Biochemist: A tyrosine on a loop, beside a sheet rich in hydrophobic residues, marks this site on a lipoyl-binding domain-containing protein from Bacteroidota.

The target is: MVNGKTFRATVNEKHTFDEIKGELDIIPTADGNFHIIQDNLSYNAEVLGTNYNEKVFELKINGVIYEVKLEDEYDQLVKRLGLSVVTHQVVKDINAPMPGLVLEVSIEAGQEVEEGTPLLILEAMKMENVIKAPGTGVVKKVNVSKGEAVEKNHLLIEME

The starting minibinder is: SPDRAERLAAYFQFFFEQFRRRGASEEDARLLARHYAERRVEEEDEGEEAREARAVRLERYFLLPLLRLLQ

How do they fit together?

Structural biologist: That tyrosine is the target's Y52. The binder's third helix runs past it and across the sheet, while the first two helices meet the target's helical stretch from Y74 to H88. Structures and effects on binding here are all computed, so treat them as presumably reasonable guesses that no measurement backs. The best design so far serves as the template for each new one.

Biochemist: What does R22Q do in the first helix?

Structural biologist: R22 lies against the target's L83, V85 and V86. The mutation is predicted to leave stability about the same. Glutamine keeps L83 and hydrogen-bonds to S84, perhaps offsetting the lost valine contacts. The starting design remains the template.

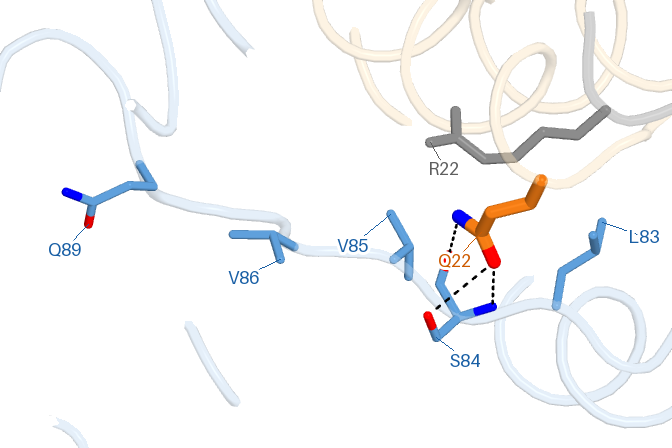
R22Q near the target's L83, S84, V85 and V86, with the old side chain gray, the new one orange and target residues blue. In every panel, a dashed line is a polar contact in that particular model; the text follows the consensus of the predictions, so the two can differ.

Biochemist: And F15H/R51Y/F62W?

Structural biologist: F15 touches the target's V86, R51 its Y52, and F62 its F57, L59, V68 and L70. Together, the mutations are predicted to destabilize the complex. Histidine only grazes V86, tyrosine hydrogen-bonds to the Y52 backbone, and tryptophan trades L70 for V47. Poorer packing in the first helix may contribute, but the effects cannot be separated.

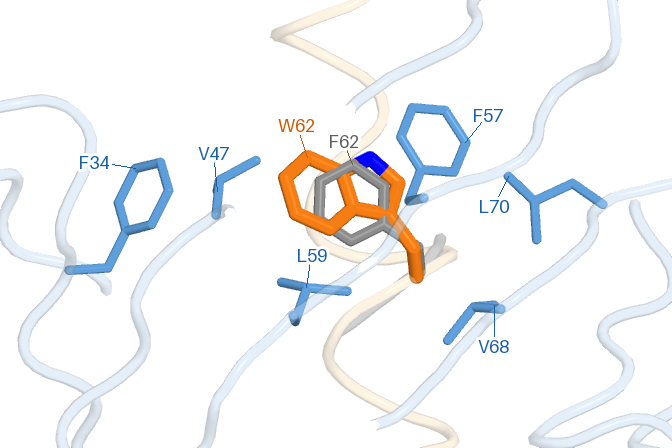
F62W among the target's V47, F57, L59, V68 and L70.

Biochemist: What about F14D/L32F/H35R?

Structural biologist: F14 rests on the target's Q89, V91 and E160, and L32 on Y74, L77 and V78. H35 touches Y74 and hydrogen-bonds to D72. Severe destabilization is predicted, with no dependable placement of the binder. Replacing a packed ring with a charge could be costly, as could crowding around Y74.

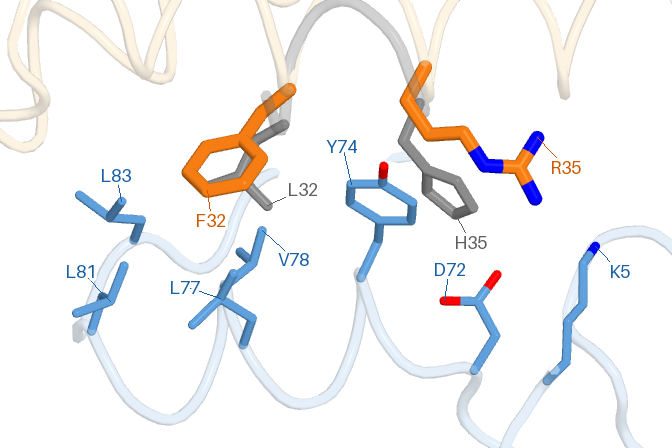
L32F and H35R near the target's D72, Y74, L77 and V78.

Biochemist: How does A24S/H35D/L67M fare?

Structural biologist: A24, in a loop, brushes the target's L83, H35 meets D72 and Y74, and L67 contacts Q38 and Y43. This set is also predicted to destabilize the complex greatly, leaving the binding geometry uncertain. Aspartate might repel D72, though neither H35 substitution comes alone.

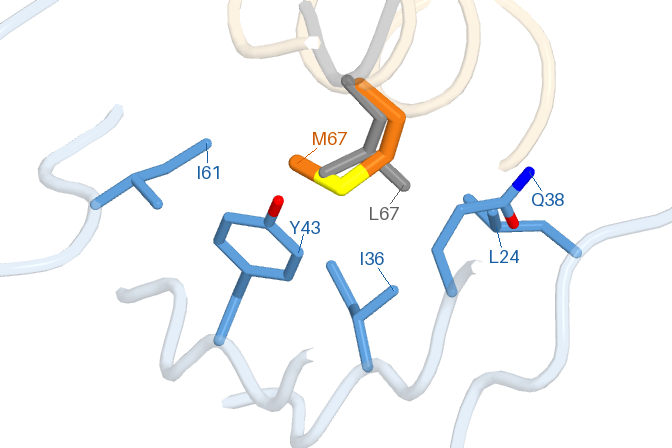
L67M near the target's Q38 and Y43.

Biochemist: Next is F19K/Q71L.

Structural biologist: F19 nestles among the target's V78, L83, V86 and T87, while the terminal Q71 skims Q38, D39, L41 and Y43. The predicted result is a far less stable complex with no trustworthy arrangement. I suspect the lysine, since burying a charge in a hydrophobic patch is expensive.

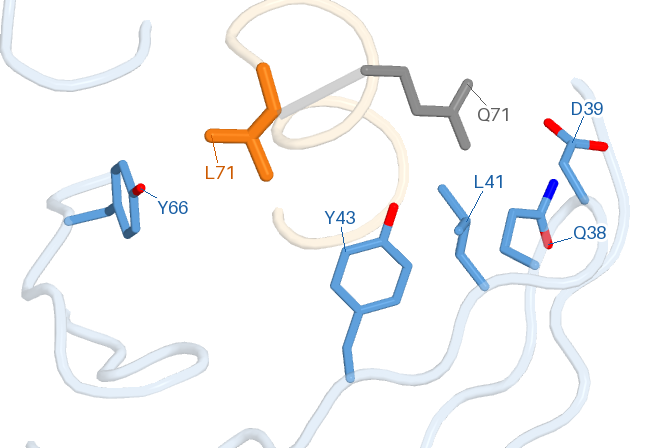
Q71L, laid onto the earlier design's pose, near the target's Q38, D39, L41 and Y43.

Biochemist: What happens with L63Y in the third helix?

Structural biologist: L63 sits against the target's L24 and I36. Predicted stability hardly moves. Tyrosine additionally reaches I26, A45, L59 and I61, so there seems to be room for a ring, but the wider contact brings no clear gain. The template stays.

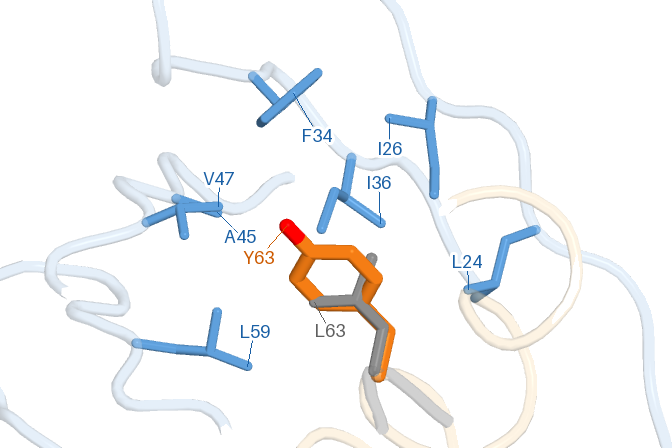
L63Y among the target's L24, I26, I36, A45 and L59.

Biochemist: And R60Y?

Structural biologist: R60 hydrogen-bonds to the backbone of the target's G22. Its replacement is predicted to destabilize the complex. Tyrosine leans on I26 instead, which apparently does not make up for the polar link to that loop.

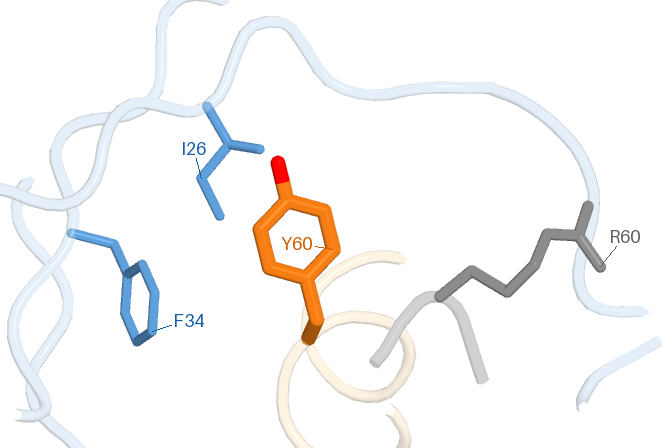
R60Y near the target's I26 and F34, with the old binder laid onto the new pose.

Biochemist: What does P65A/L66V do?

Structural biologist: P65 contacts the target's A9, F17 and I20, and L66 its V11, L59, I61, Y66 and V68. The pair is predicted to stabilize the complex and becomes the template. Alanine touches the target only lightly, and valine keeps just I61 and Y66, so added contact here is not the explanation. Proline lacks the amide hydrogen a helix uses for bonding, and removing it may relax the helix, but neither mutation is isolated.

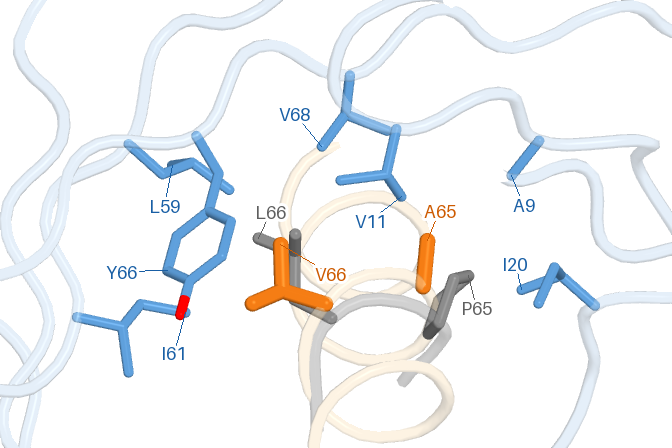
P65A and L66V facing the target's A9, V11, I20, I61 and Y66.

Biochemist: What about A55M?

Structural biologist: A55 abuts the target's Y52. No real change in stability is predicted. Methionine extends to F57 too, but filling that space seems to offer little, and the template keeps alanine.

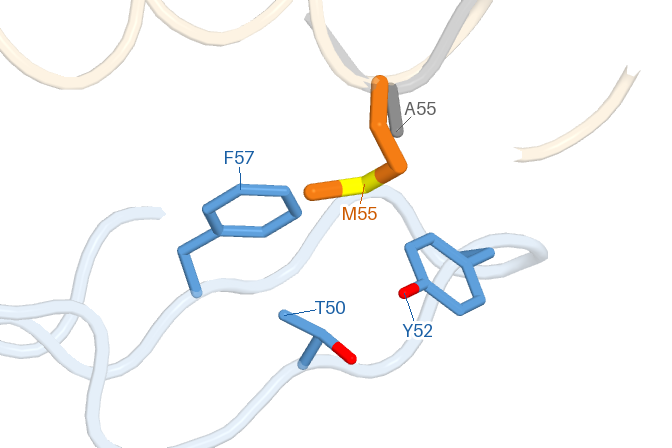
A55M beside the target's Y52 and F57.

Biochemist: Then R40L/R60L/Q71H?

Structural biologist: In this template, R60 forms a salt bridge with the target's E23. R40 lightly touches T87, Q89 and V91, and Q71 grazes Q38, D39 and Y43. These mutations are predicted to destabilize the complex sharply. The binder's L60 meets the target's L24, while L40 and H71 find no lasting partner. Losing arginine's polar link at 60 would fit the R60Y result, though the other mutations may share the cost.

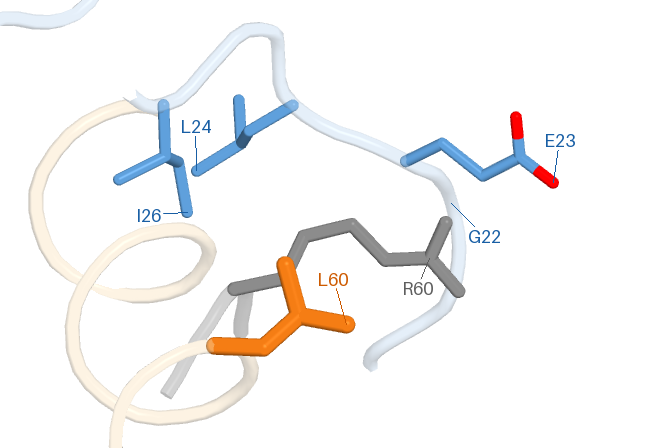
R60L near the target's G22, E23, L24 and I26.

Biochemist: How about reversing a charge with E59R?

Structural biologist: The binder's E59 lies against the target's F34. The reversal is predicted to stabilize the complex, and it joins the template. Arginine also contacts F34, and elsewhere H35 regains a hydrogen bond to D72. A long, positive side chain may suit an aromatic ring, and this acidic target, better than a carboxylate does.

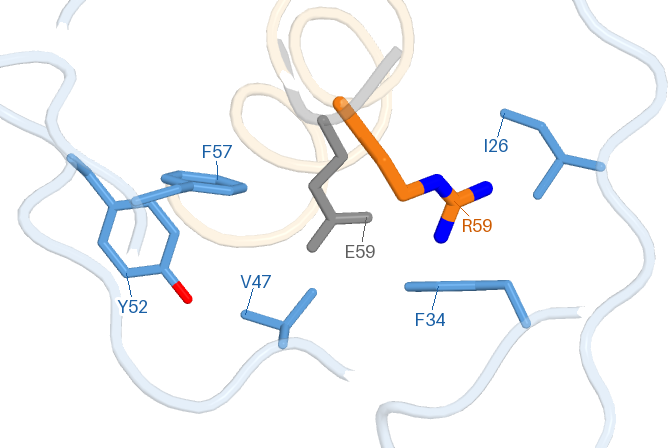
E59R near the target's F34, V47 and F57.

Biochemist: What comes of F15M/Y36F/F62E?

Structural biologist: F15 touches the target's V86. Y36 lies against Y74, V78 and T87, with hydrogen bonds to D75 and the Y74 backbone. F62 covers K55, V56, F57, V68 and L70. The combination is predicted to stabilize the complex, so all three carry forward. M15 keeps V86, F36 keeps the packing without the hydrogen bonds, and E62 contacts the target's F57, L59 and V68. Glutamate is surprising on such a greasy surface. The contacts do not explain the gain, and no single mutation can take the credit.

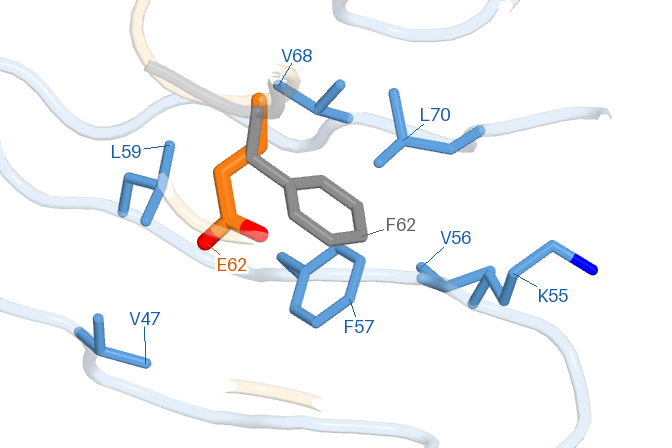
F62E near the target's K55, F57, L59, V68 and L70.

Biochemist: And Q18M/E62Y?

Structural biologist: Q18 rests on the target's V86, and E62 on F57, L59 and V68. Destabilization is the prediction. Methionine keeps V86, while tyrosine spreads over the old phenylalanine's footprint and hydrogen-bonds to the K55 backbone. However, the binder's F14 loses Q89 and V91, and R21 loses a salt bridge to E160, so the cost may lie in the first helix.

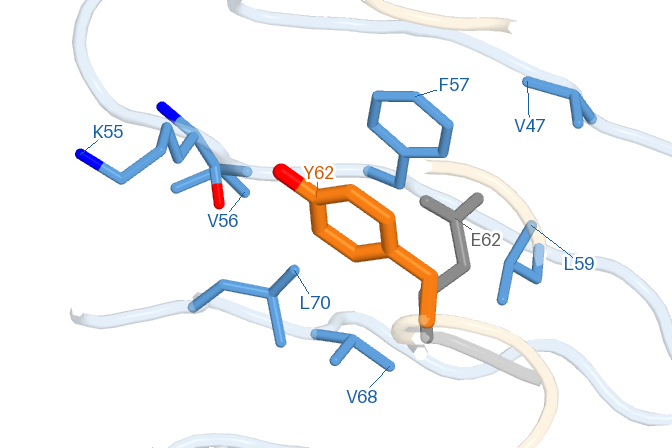
E62Y near the target's K55, V56, F57, V68 and L70.

Biochemist: What does R59A do?

Structural biologist: R59 now spans the target's F34 and V47. Shortening it is predicted to destabilize the complex greatly. Alanine scarcely reaches F34, and the binder's E52 and R54 lose hydrogen bonds to the target's Y52 and N53. Arginine's reach probably helps seat this end of the helix.

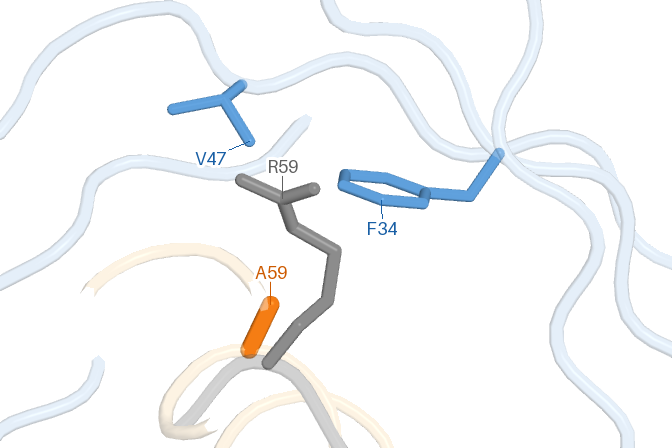
R59A facing the target's F34 and V47.

Biochemist: What about R51V?

Structural biologist: R51 lies along the target's Y52. With valine, the complex is predicted to be less stable. The ring is still contacted, but the neighboring E52 of the binder loses its hydrogen bond to it. Valine's short, branched side chain may cover the tyrosine less well, and it is less suited to a helix.

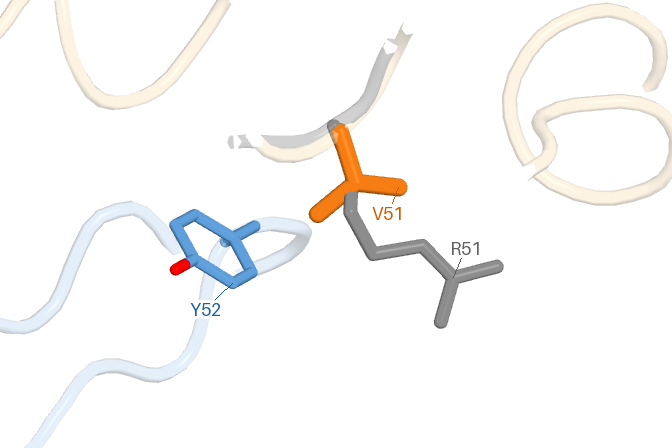
R51V beside the target's Y52.

Biochemist: How does E62M/L64D fare?

Structural biologist: E62 meets the target's F57, L59 and V68, and L64 its I20, G22 and L24. The pair is predicted to destabilize the complex. Methionine adds the target's L70, and aspartate keeps leucine's neighbors while hydrogen-bonding to the K21 and G22 backbone. Those bonds may not repay the cost of placing a charge between hydrophobic residues, though methionine could also contribute.

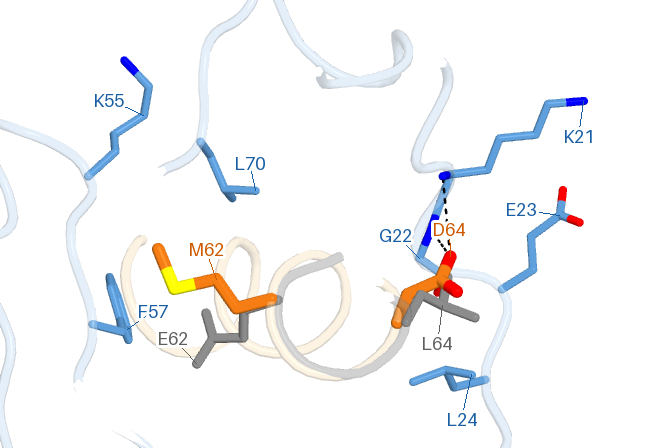
E62M and L64D near the target's K21, G22, L24, F57 and L70.

Biochemist: And V66A?

Structural biologist: The binder's V66 touches the target's I61 and Y66. Stability is predicted to stay essentially level. Alanine keeps only Y66, but the binder's L70 picks up I61, so neighbors may compensate for the smaller side chain. Valine stays in the template.

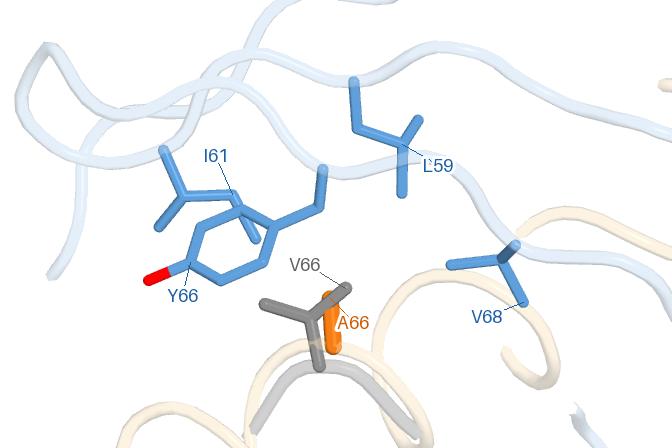
V66A near the target's I61 and Y66.

Biochemist: What happens with R59Y?

Structural biologist: Again, R59 contacts the target's F34 and V47. This substitution is predicted to destabilize the complex. Tyrosine reaches both, but the binder's E52 loses its bond to Y52, and R21 its bridge to E160. Considered with glutamate and alanine, this suggests that reach is only part of the story, and that arginine's charge or flexibility matters too.

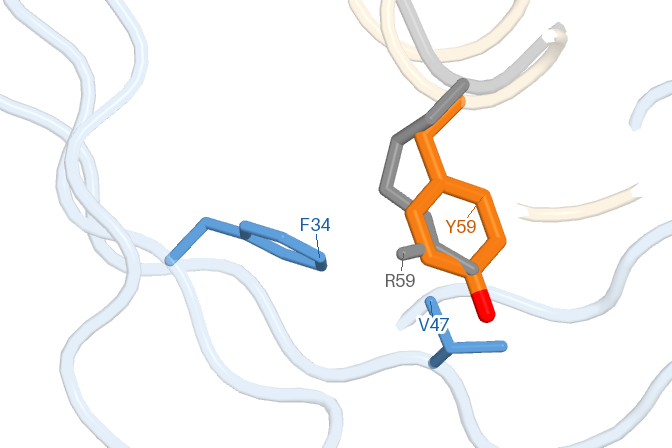
R59Y against the target's F34 and V47.

Biochemist: Which design is best overall?

Structural biologist: The one carrying F15M/Y36F/E59R/F62E/P65A/L66V. It is predicted to form a far more stable complex than the start, with a confidently modelled interface.

Its sequence is: SPDRAERLAAYFQFMFEQFRRRGASEEDARLLARHFAERRVEEEDEGEEAREARAVRLRRYELLAVLRLLQ

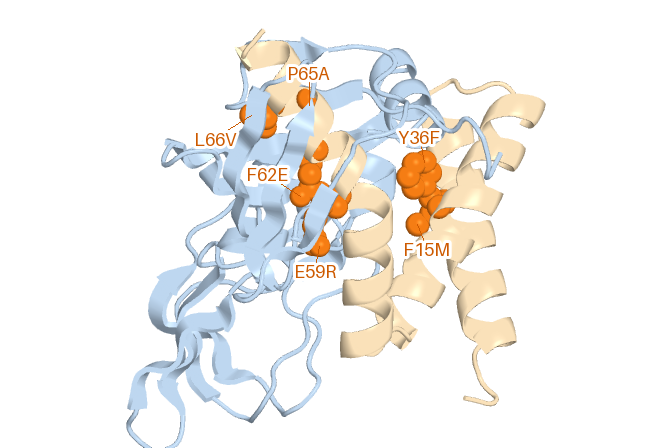
The whole final complex, with the target pale blue, the binder pale orange and side chains that differ from the start as orange spheres.

Biochemist: So what does this target want from a binder?

Structural biologist: The predictions favor a largely hydrophobic third helix across the sheet, with the binder's L58, Y61, L63, L64, L67 and L69 providing the packing. Arginine is preferred at 59, over the target's F34 and V47, and at 51, against Y52. At 60, it offers a polar link to the loop around G22. Small residues suffice at 65 and 66. The best design has glutamate at 62, but that position never changes alone, so its preference is unsettled.

On the target's helical stretch, the modelled interface relies on the binder's F19, L32 and F36 around V78, H35 against Y74, and R39 pairing with D72 and D75. F14 covers the nearby Q89 and V91.

The predictions argue against replacing the arginines at 51, 59 and 60 with the hydrophobic or aromatic residues tried. Less certainly, because those mutations come in groups, they disfavor charges at 14, 19, 35 and 64. Extra bulk at 55 or 63 adds contact without a clear predicted benefit.